Redesigning a minibinder against an SRPBCC family protein

The target was an SRPBCC family protein from Flavobacteriales.

Target sequence: MNMILPVSCSIDLDFDNKQVWQIISEPGNLNKTHPFCKSNTVVEWDKDNHEDILEYLSGLVLHRNFYKWDEGKGYELKIGRKNGRKSKVIWKITGDKKTKLNITVYPHVYSDRNKISYFIIHTFFINPGLKKYLNSVLRGYKWYLENKQSVPRNHFGKHKWFS

Starting binder: NEFFSSLSPEEQAEVLAVAQMKRELDGEGNDEESQRAIRQLFELLLSMFDEDSEFYQELKDAYNDSSGSASEKRSAMEDIINRYIAEEYL

The two are predicted to dock like this:
Amino acid sequence: MNMILPVSCSIDLDFDNKQVWQIISEPGNLNKTHPFCKSNTVVEWDKDNHEDILEYLSGLVLHRNFYKWDEGKGYELKIGRKNGRKSKVIWKITGDKKTKLNITVYPHVYSDRNKISYFIIHTFFINPGLKKYLNSVLRGYKWYLENKQSVPRNHFGKHKWFS
Amino acid sequence: NEFFSSLSPEEQAEVLAVAQMKRELDGEGNDEESQRAIRQLFELLLSMFDEDSEFYQELKDAYNDSSGSASEKRSAMEDIINRYIAEEYL
């Protein structure tokens, strides 16, 4: 079995865990918080099922299927093109009155290639690209919580894959 | 880690060489070491693509561009590969 190298990023938020949970669990929240979001369309959002669609500024459309929902603490999802390979993503809130929000991605990109080619692509391109992406996404939540206004598109800079 | 331990000894040596090349490119190497690392990275990337592919030719052209600094060549290479990733793999 081929191992997938994860990419992880965290941000410290001067907000309590209930405030952070409220925004990351709100249906359609990426429309307000995600700097590369063109549109975030809810497919299903109830206590038993969560699914949405994220269209990026680049025109890329990814589907998010949430398979684990840990109320107040985080969730796990698969993201990818509708009929394509999926990447696992884990969102986790830690802390109480001040929180840390972590997003960890297990990217499918190039993971089906030989291990050395995978390591080269991951080390030089996937990991840095996803770290830059995740940092911008997390800063979007911080911006929204601090300003109570939608994050402007590309507010923290463009991204080569998503803008 | 589990990825590294899953590799043959020969593959482990290759991974360690790649990791060292990354450190040199990220500022741990002097100018000569950085230029060598960029050449090595180009050669590795070229070996990963079919010689008939558009991406192979683009990488080869960037590699052979005599007018670019090491930094400019790295940037051109990164732009090509990032476009490949965005078009083919996301």

All structures and binding changes described here were predicted by computation, not observed in experiments.

Trial 1 changed binder valine 18 to isoleucine and asparagine 82 to alanine, and predicted binding stayed about the same. In helix 2, the larger Ile18 still rested against target Phe119 and Ile120. In helix 5, Ala82 gave up packing against target Lys160 and Trp161 but had a backbone hydrogen bond to the tryptophan. The starting design remained the current lead.

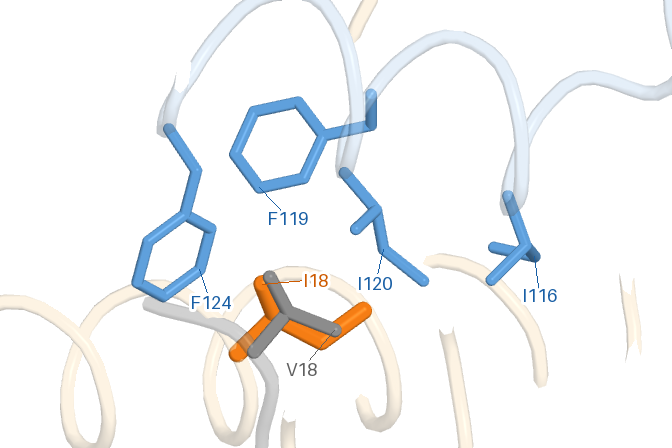
Valine 18 to isoleucine near target Ile116, Phe119, Ile120 and Phe124, with the old side chain gray, the new one orange and target residues blue. Here and below, any dashes link polar atoms that lie close in one sampled model; a bond that most other predictions lack is treated as absent in the text.

Trial 2, leucine 25 to histidine with leucine 41 to tyrosine, was expected to hurt. The leucines met target Phe124 from helices 2 and 3. Tyr41 kept that contact, but binder His25 and Met21 lost it, suggesting that more polar groups suited this hydrophobic ring poorly. Neither change was kept.

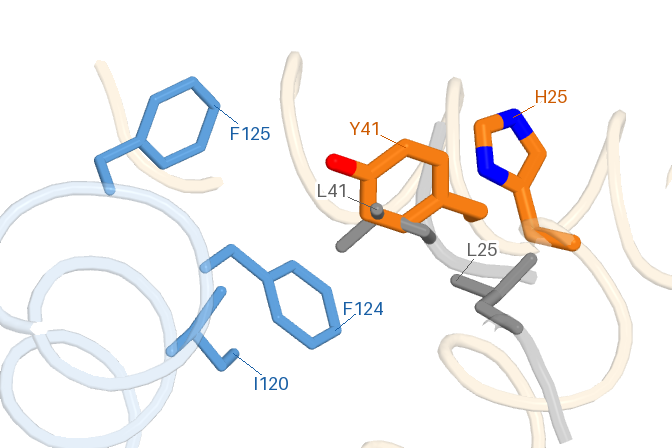
Leucine 41 to tyrosine and leucine 25 to histidine, with target Ile120, Phe124 and Phe125.

In trial 3, isoleucine 81 to asparagine made the modelled interaction much weaker and was discarded. This helix 5 position still touched target Phe125 and even gained a hydrogen bond to target Tyr110. That bond probably could not repay the cost of burying an amide where a hydrocarbon had been.

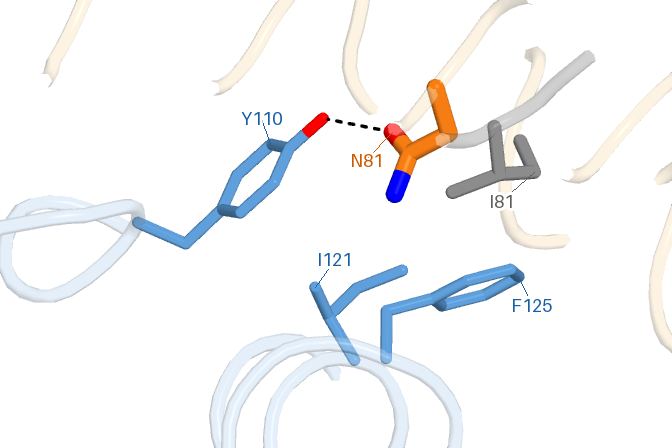
Isoleucine 81 to asparagine, with target Tyr110, Ile121 and Phe125.

Trial 4 combined methionine 48 to histidine with asparagine 82 to isoleucine, and the result was expected to be a weaker binder. From helix 3, the flexible Met48 had reached target Tyr110, Ser117, Ile120 and Ile121, whereas histidine met only Ser117, adding a hydrogen bond there. Ile82 preserved packing but lost the hydrogen bond to target Trp161. Either loss could have mattered, and the current lead stood.

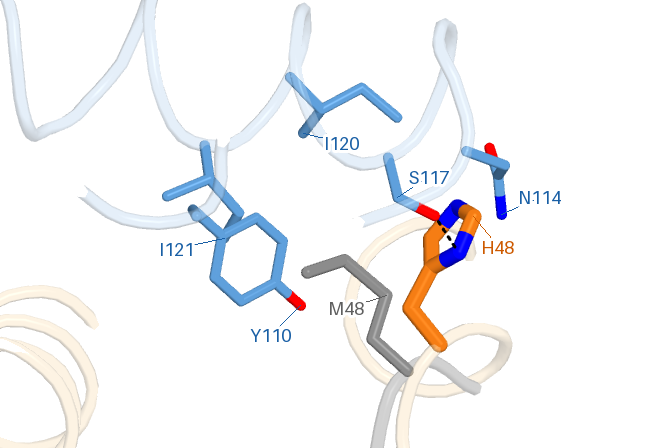
Methionine 48 to histidine among target Tyr110, Ser117, Ile120 and Ile121.

Trial 5 changed phenylalanine 3 to lysine and tyrosine 89 to aspartate, a pair predicted to be harmless but no improvement. In helix 1, Lys3 only grazed the target's N-terminus, abandoning target Leu5, Lys115, Tyr118 and Phe119. In helix 5, Asp89 stayed against target Val109 and added backbone-mediated hydrogen bonds with His108 and Tyr110. A loss and a gain may have cancelled. Neither was carried forward.

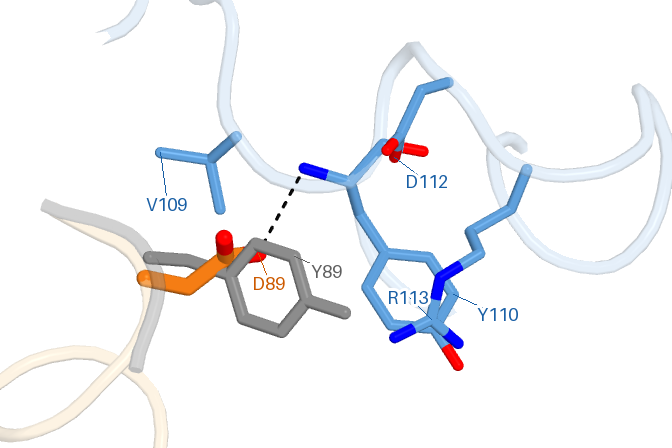
Tyrosine 89 to aspartate, with target Val109, Tyr110, Asp112 and Arg113.

Trial 6, alanine 86 to arginine, was expected to help. The helix 5 residue kept its contact with target Trp161 and gained a backbone hydrogen bond to target Arg81, while binder Tyr89 gained one to target His108. The longer side chain may have settled this end of the helix against the target's loops. This design became the current lead.

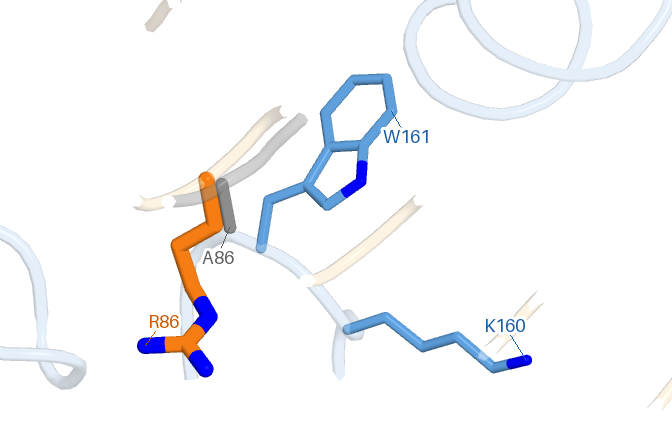
Alanine 86 to arginine beside target Lys160 and Trp161.

Trial 7 changed lysine 22 to methionine, and predicted binding was weaker. The helix 2 lysine had lain against target Thr123 and Phe124, a reminder that its long carbon chain can serve as packing surface. Methionine held only Phe124, and binder Val18 and Met21 lost their contacts with target Phe119 and Phe124, respectively. Lysine stayed.

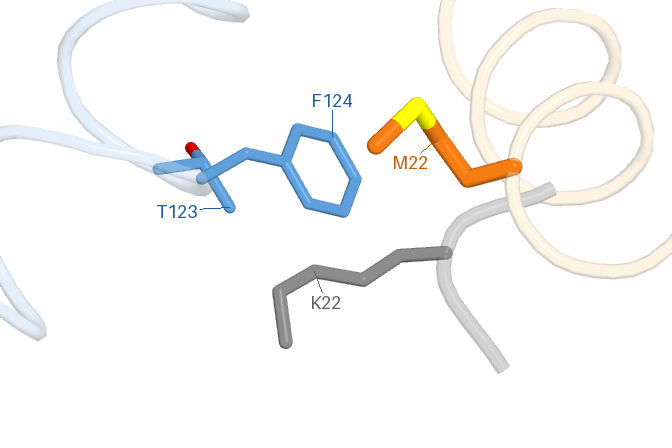
Lysine 22 to methionine beside target Thr123 and Phe124.

In trial 8, phenylalanine 3 to methionine was predicted to be harmful and was dropped. The new side chain touched target Met3 and Leu5 but no longer Tyr118 or Phe119. Contact between aromatic rings therefore seemed useful, which would fit trial 5 if Asp89 had offset its loss there.

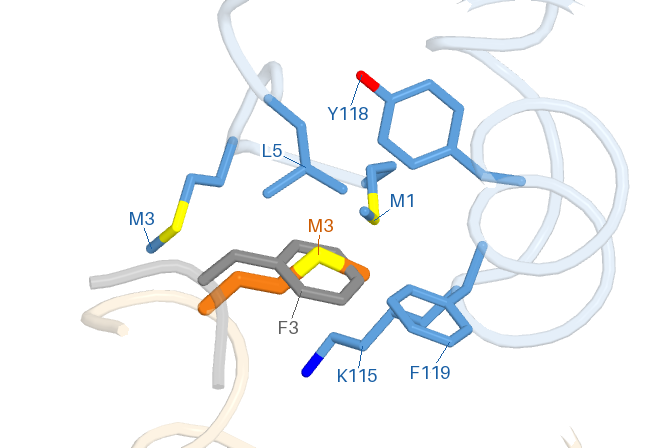
Binder phenylalanine 3 to methionine, with target Met3, Leu5, Tyr118 and Phe119.

Trial 9 paired phenylalanine 49 to methionine with isoleucine 81 to asparagine, and predicted binding was far weaker. Met49, at a loop position that had lacked any stable target contact, merely brushed target Arg113. Asn81 again hydrogen bonded to target Tyr110, this time losing Phe125. Given trial 3, asparagine was the likelier cause. Both changes were left behind.

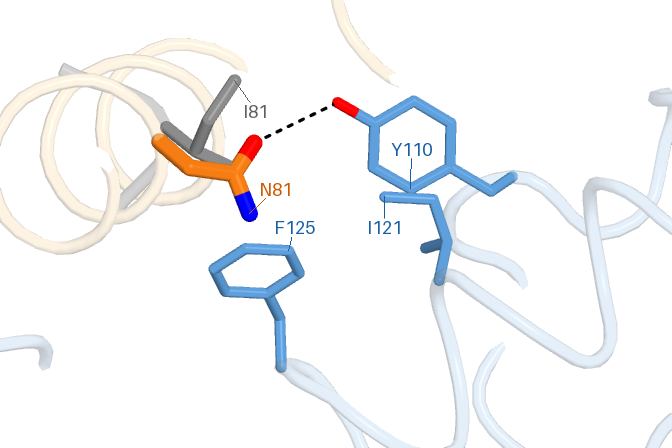
Isoleucine 81 to asparagine near target Tyr110, Ile121 and Phe125.

Trial 10, tyrosine 89 to histidine, left the modelled interaction essentially unchanged. In the current lead, Tyr89 lay against target Val109 and Tyr110 and made hydrogen bonds with His108 and Arg113. Histidine retained only the Tyr110 contact, so the others apparently added little net benefit. Tyrosine was retained.

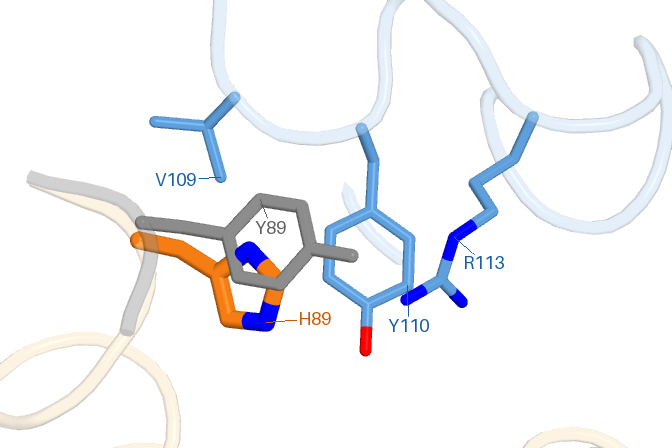
Tyrosine 89 to histidine, with target Val109, Tyr110 and Arg113.

Trial 11 changed aspartate 79 to glutamate and isoleucine 81 to tyrosine, which together were expected to hurt badly. Position 79, in helix 5, lost a marginal contact with target Lys160, while Tyr81 still met target Phe125. These contacts did not explain so large a drop, though tyrosine may have been too bulky or polar for the site. The pair was rejected.

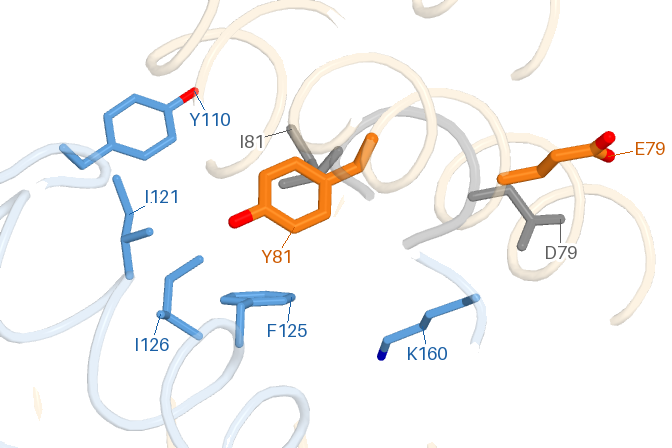
Isoleucine 81 to tyrosine and aspartate 79 to glutamate, with target Tyr110, Ile121, Phe125, Ile126 and Lys160.

With methionine 77 to valine and tyrosine 89 to glutamate in trial 12, the modelled interaction got stronger. Val77, in helix 5, lightly touched target Phe125, where methionine had made no lasting contact. Glu89 kept the packing against target Val109 and Tyr110, bonded to the latter's backbone, and replaced the hydrogen bond to target Arg113 with a salt bridge. Charge pairing was a plausible reason, although neither change was tested alone. Both entered the current lead.

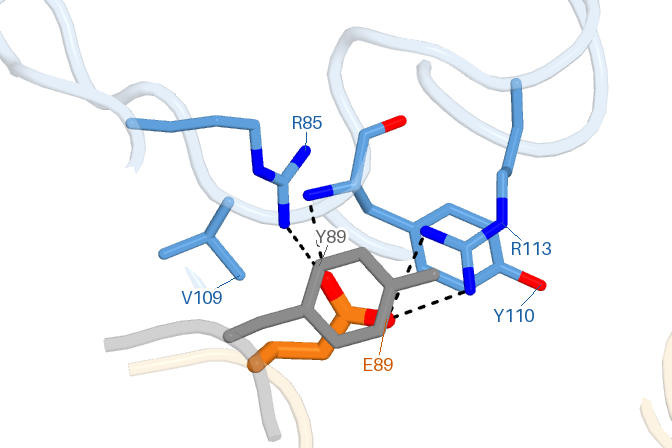
Tyrosine 89 to glutamate among target Arg85, Val109, Tyr110 and Arg113.

Trial 13, leucine 41 to asparagine with arginine 74 to lysine, was expected to give a much weaker binder. Leu41 had pressed against target Phe124 and Arg74, in helix 5, had skimmed it, but neither replacement held on to the target. As in trial 2, disturbing the hydrophobic cover around that ring may have been costly. The current lead was unchanged.

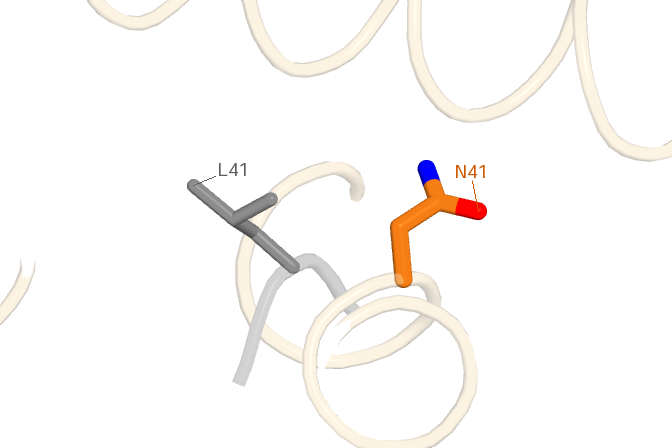
Leucine 41 to asparagine, with the old binder overlaid on the new pose and no target residue near enough to draw.

Trial 14 changed glutamate 14 to glutamine and leucine 25 to methionine, a combination predicted to be helpful. Both helix 2 positions kept their partners, target Ile116 and Phe124 respectively, and binder Arg86 gained a hydrogen bond to the backbone of target Ser163. The contacts offered no clear explanation, but a neutral amide may have suited the isoleucine better, or flexible methionine may have fitted the ring more closely. Both changes were carried forward.

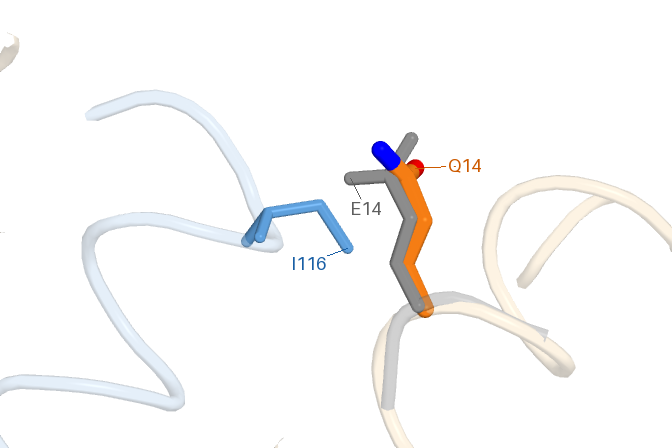
Glutamate 14 to glutamine beside target Ile116.

In trial 15, lysine 22 to leucine made predicted binding far weaker and was not kept. Like methionine, leucine retained target Phe124 but lost Thr123, and the same contacts of binder Val18 and Met21 disappeared. Greater hydrophobicity seemed a poor substitute for lysine's reach or charge, especially in a short, branched side chain.

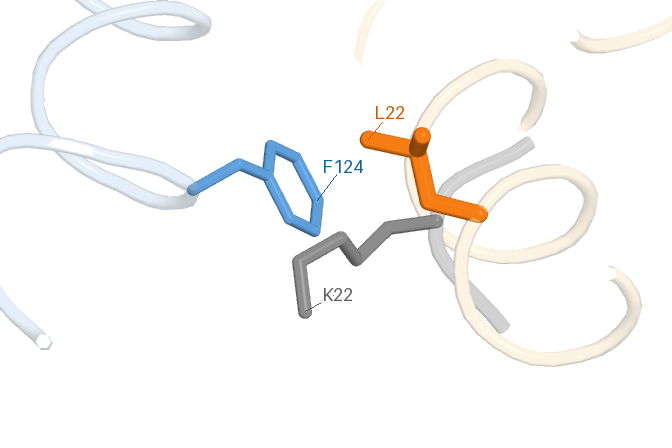
Lysine 22 to leucine near target Phe124, with the old binder overlaid on the new pose.

The best design came from trial 14 and was expected to be a far stronger binder than the start. It carried glutamate 14 to glutamine, leucine 25 to methionine, methionine 77 to valine, alanine 86 to arginine and tyrosine 89 to glutamate.

Final binder: NEFFSSLSPEEQAQVLAVAQMKREMDGEGNDEESQRAIRQLFELLLSMFDEDSEFYQELKDAYNDSSGSASEKRSAVEDIINRYIREEEL

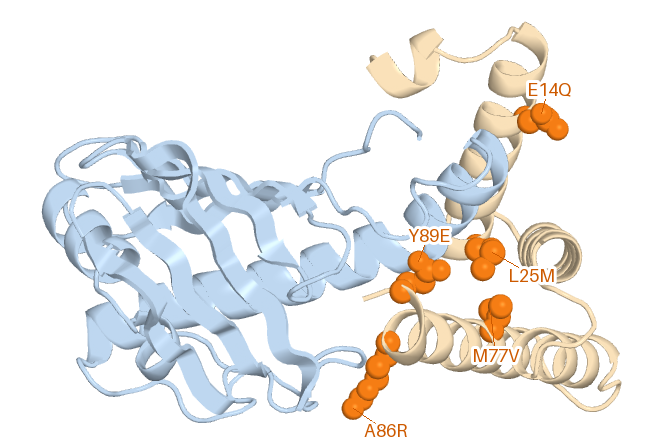
The final complex, with the target pale blue, the binder pale orange and side chains that differ from the start as orange spheres.

Overall, the predictions favored a hydrophobic binder face against the target's helical stretch from Lys115 to Ile126. Binder Phe3 supplied an aromatic ring for target Tyr118 and Phe119, Met25 and Leu41 covered target Phe124, Met48 spanned target Tyr110, Ile120 and Ile121, and Ile81 met target Phe125. Single changes gave the clearest support for keeping Phe3, Ile81 and the long, charged Lys22.

Toward the target's loops, the predictions favored long polar side chains. In the final model, binder Arg86 lay against target Trp161 and bonded to the backbone of Lys160 and Ser163, while binder Glu89 formed salt bridges with target Arg85 and Arg113. The changes to avoid were asparagine at binder position 81, methionine or leucine at 22, and methionine at 3. Paired trials also argued, less specifically, against histidine at 25 or 48, asparagine at 41, and tyrosine at 41 or 81. Within the hydrophobic face, designs that traded a nonpolar side chain for a new hydrogen bond were predicted to bind more weakly.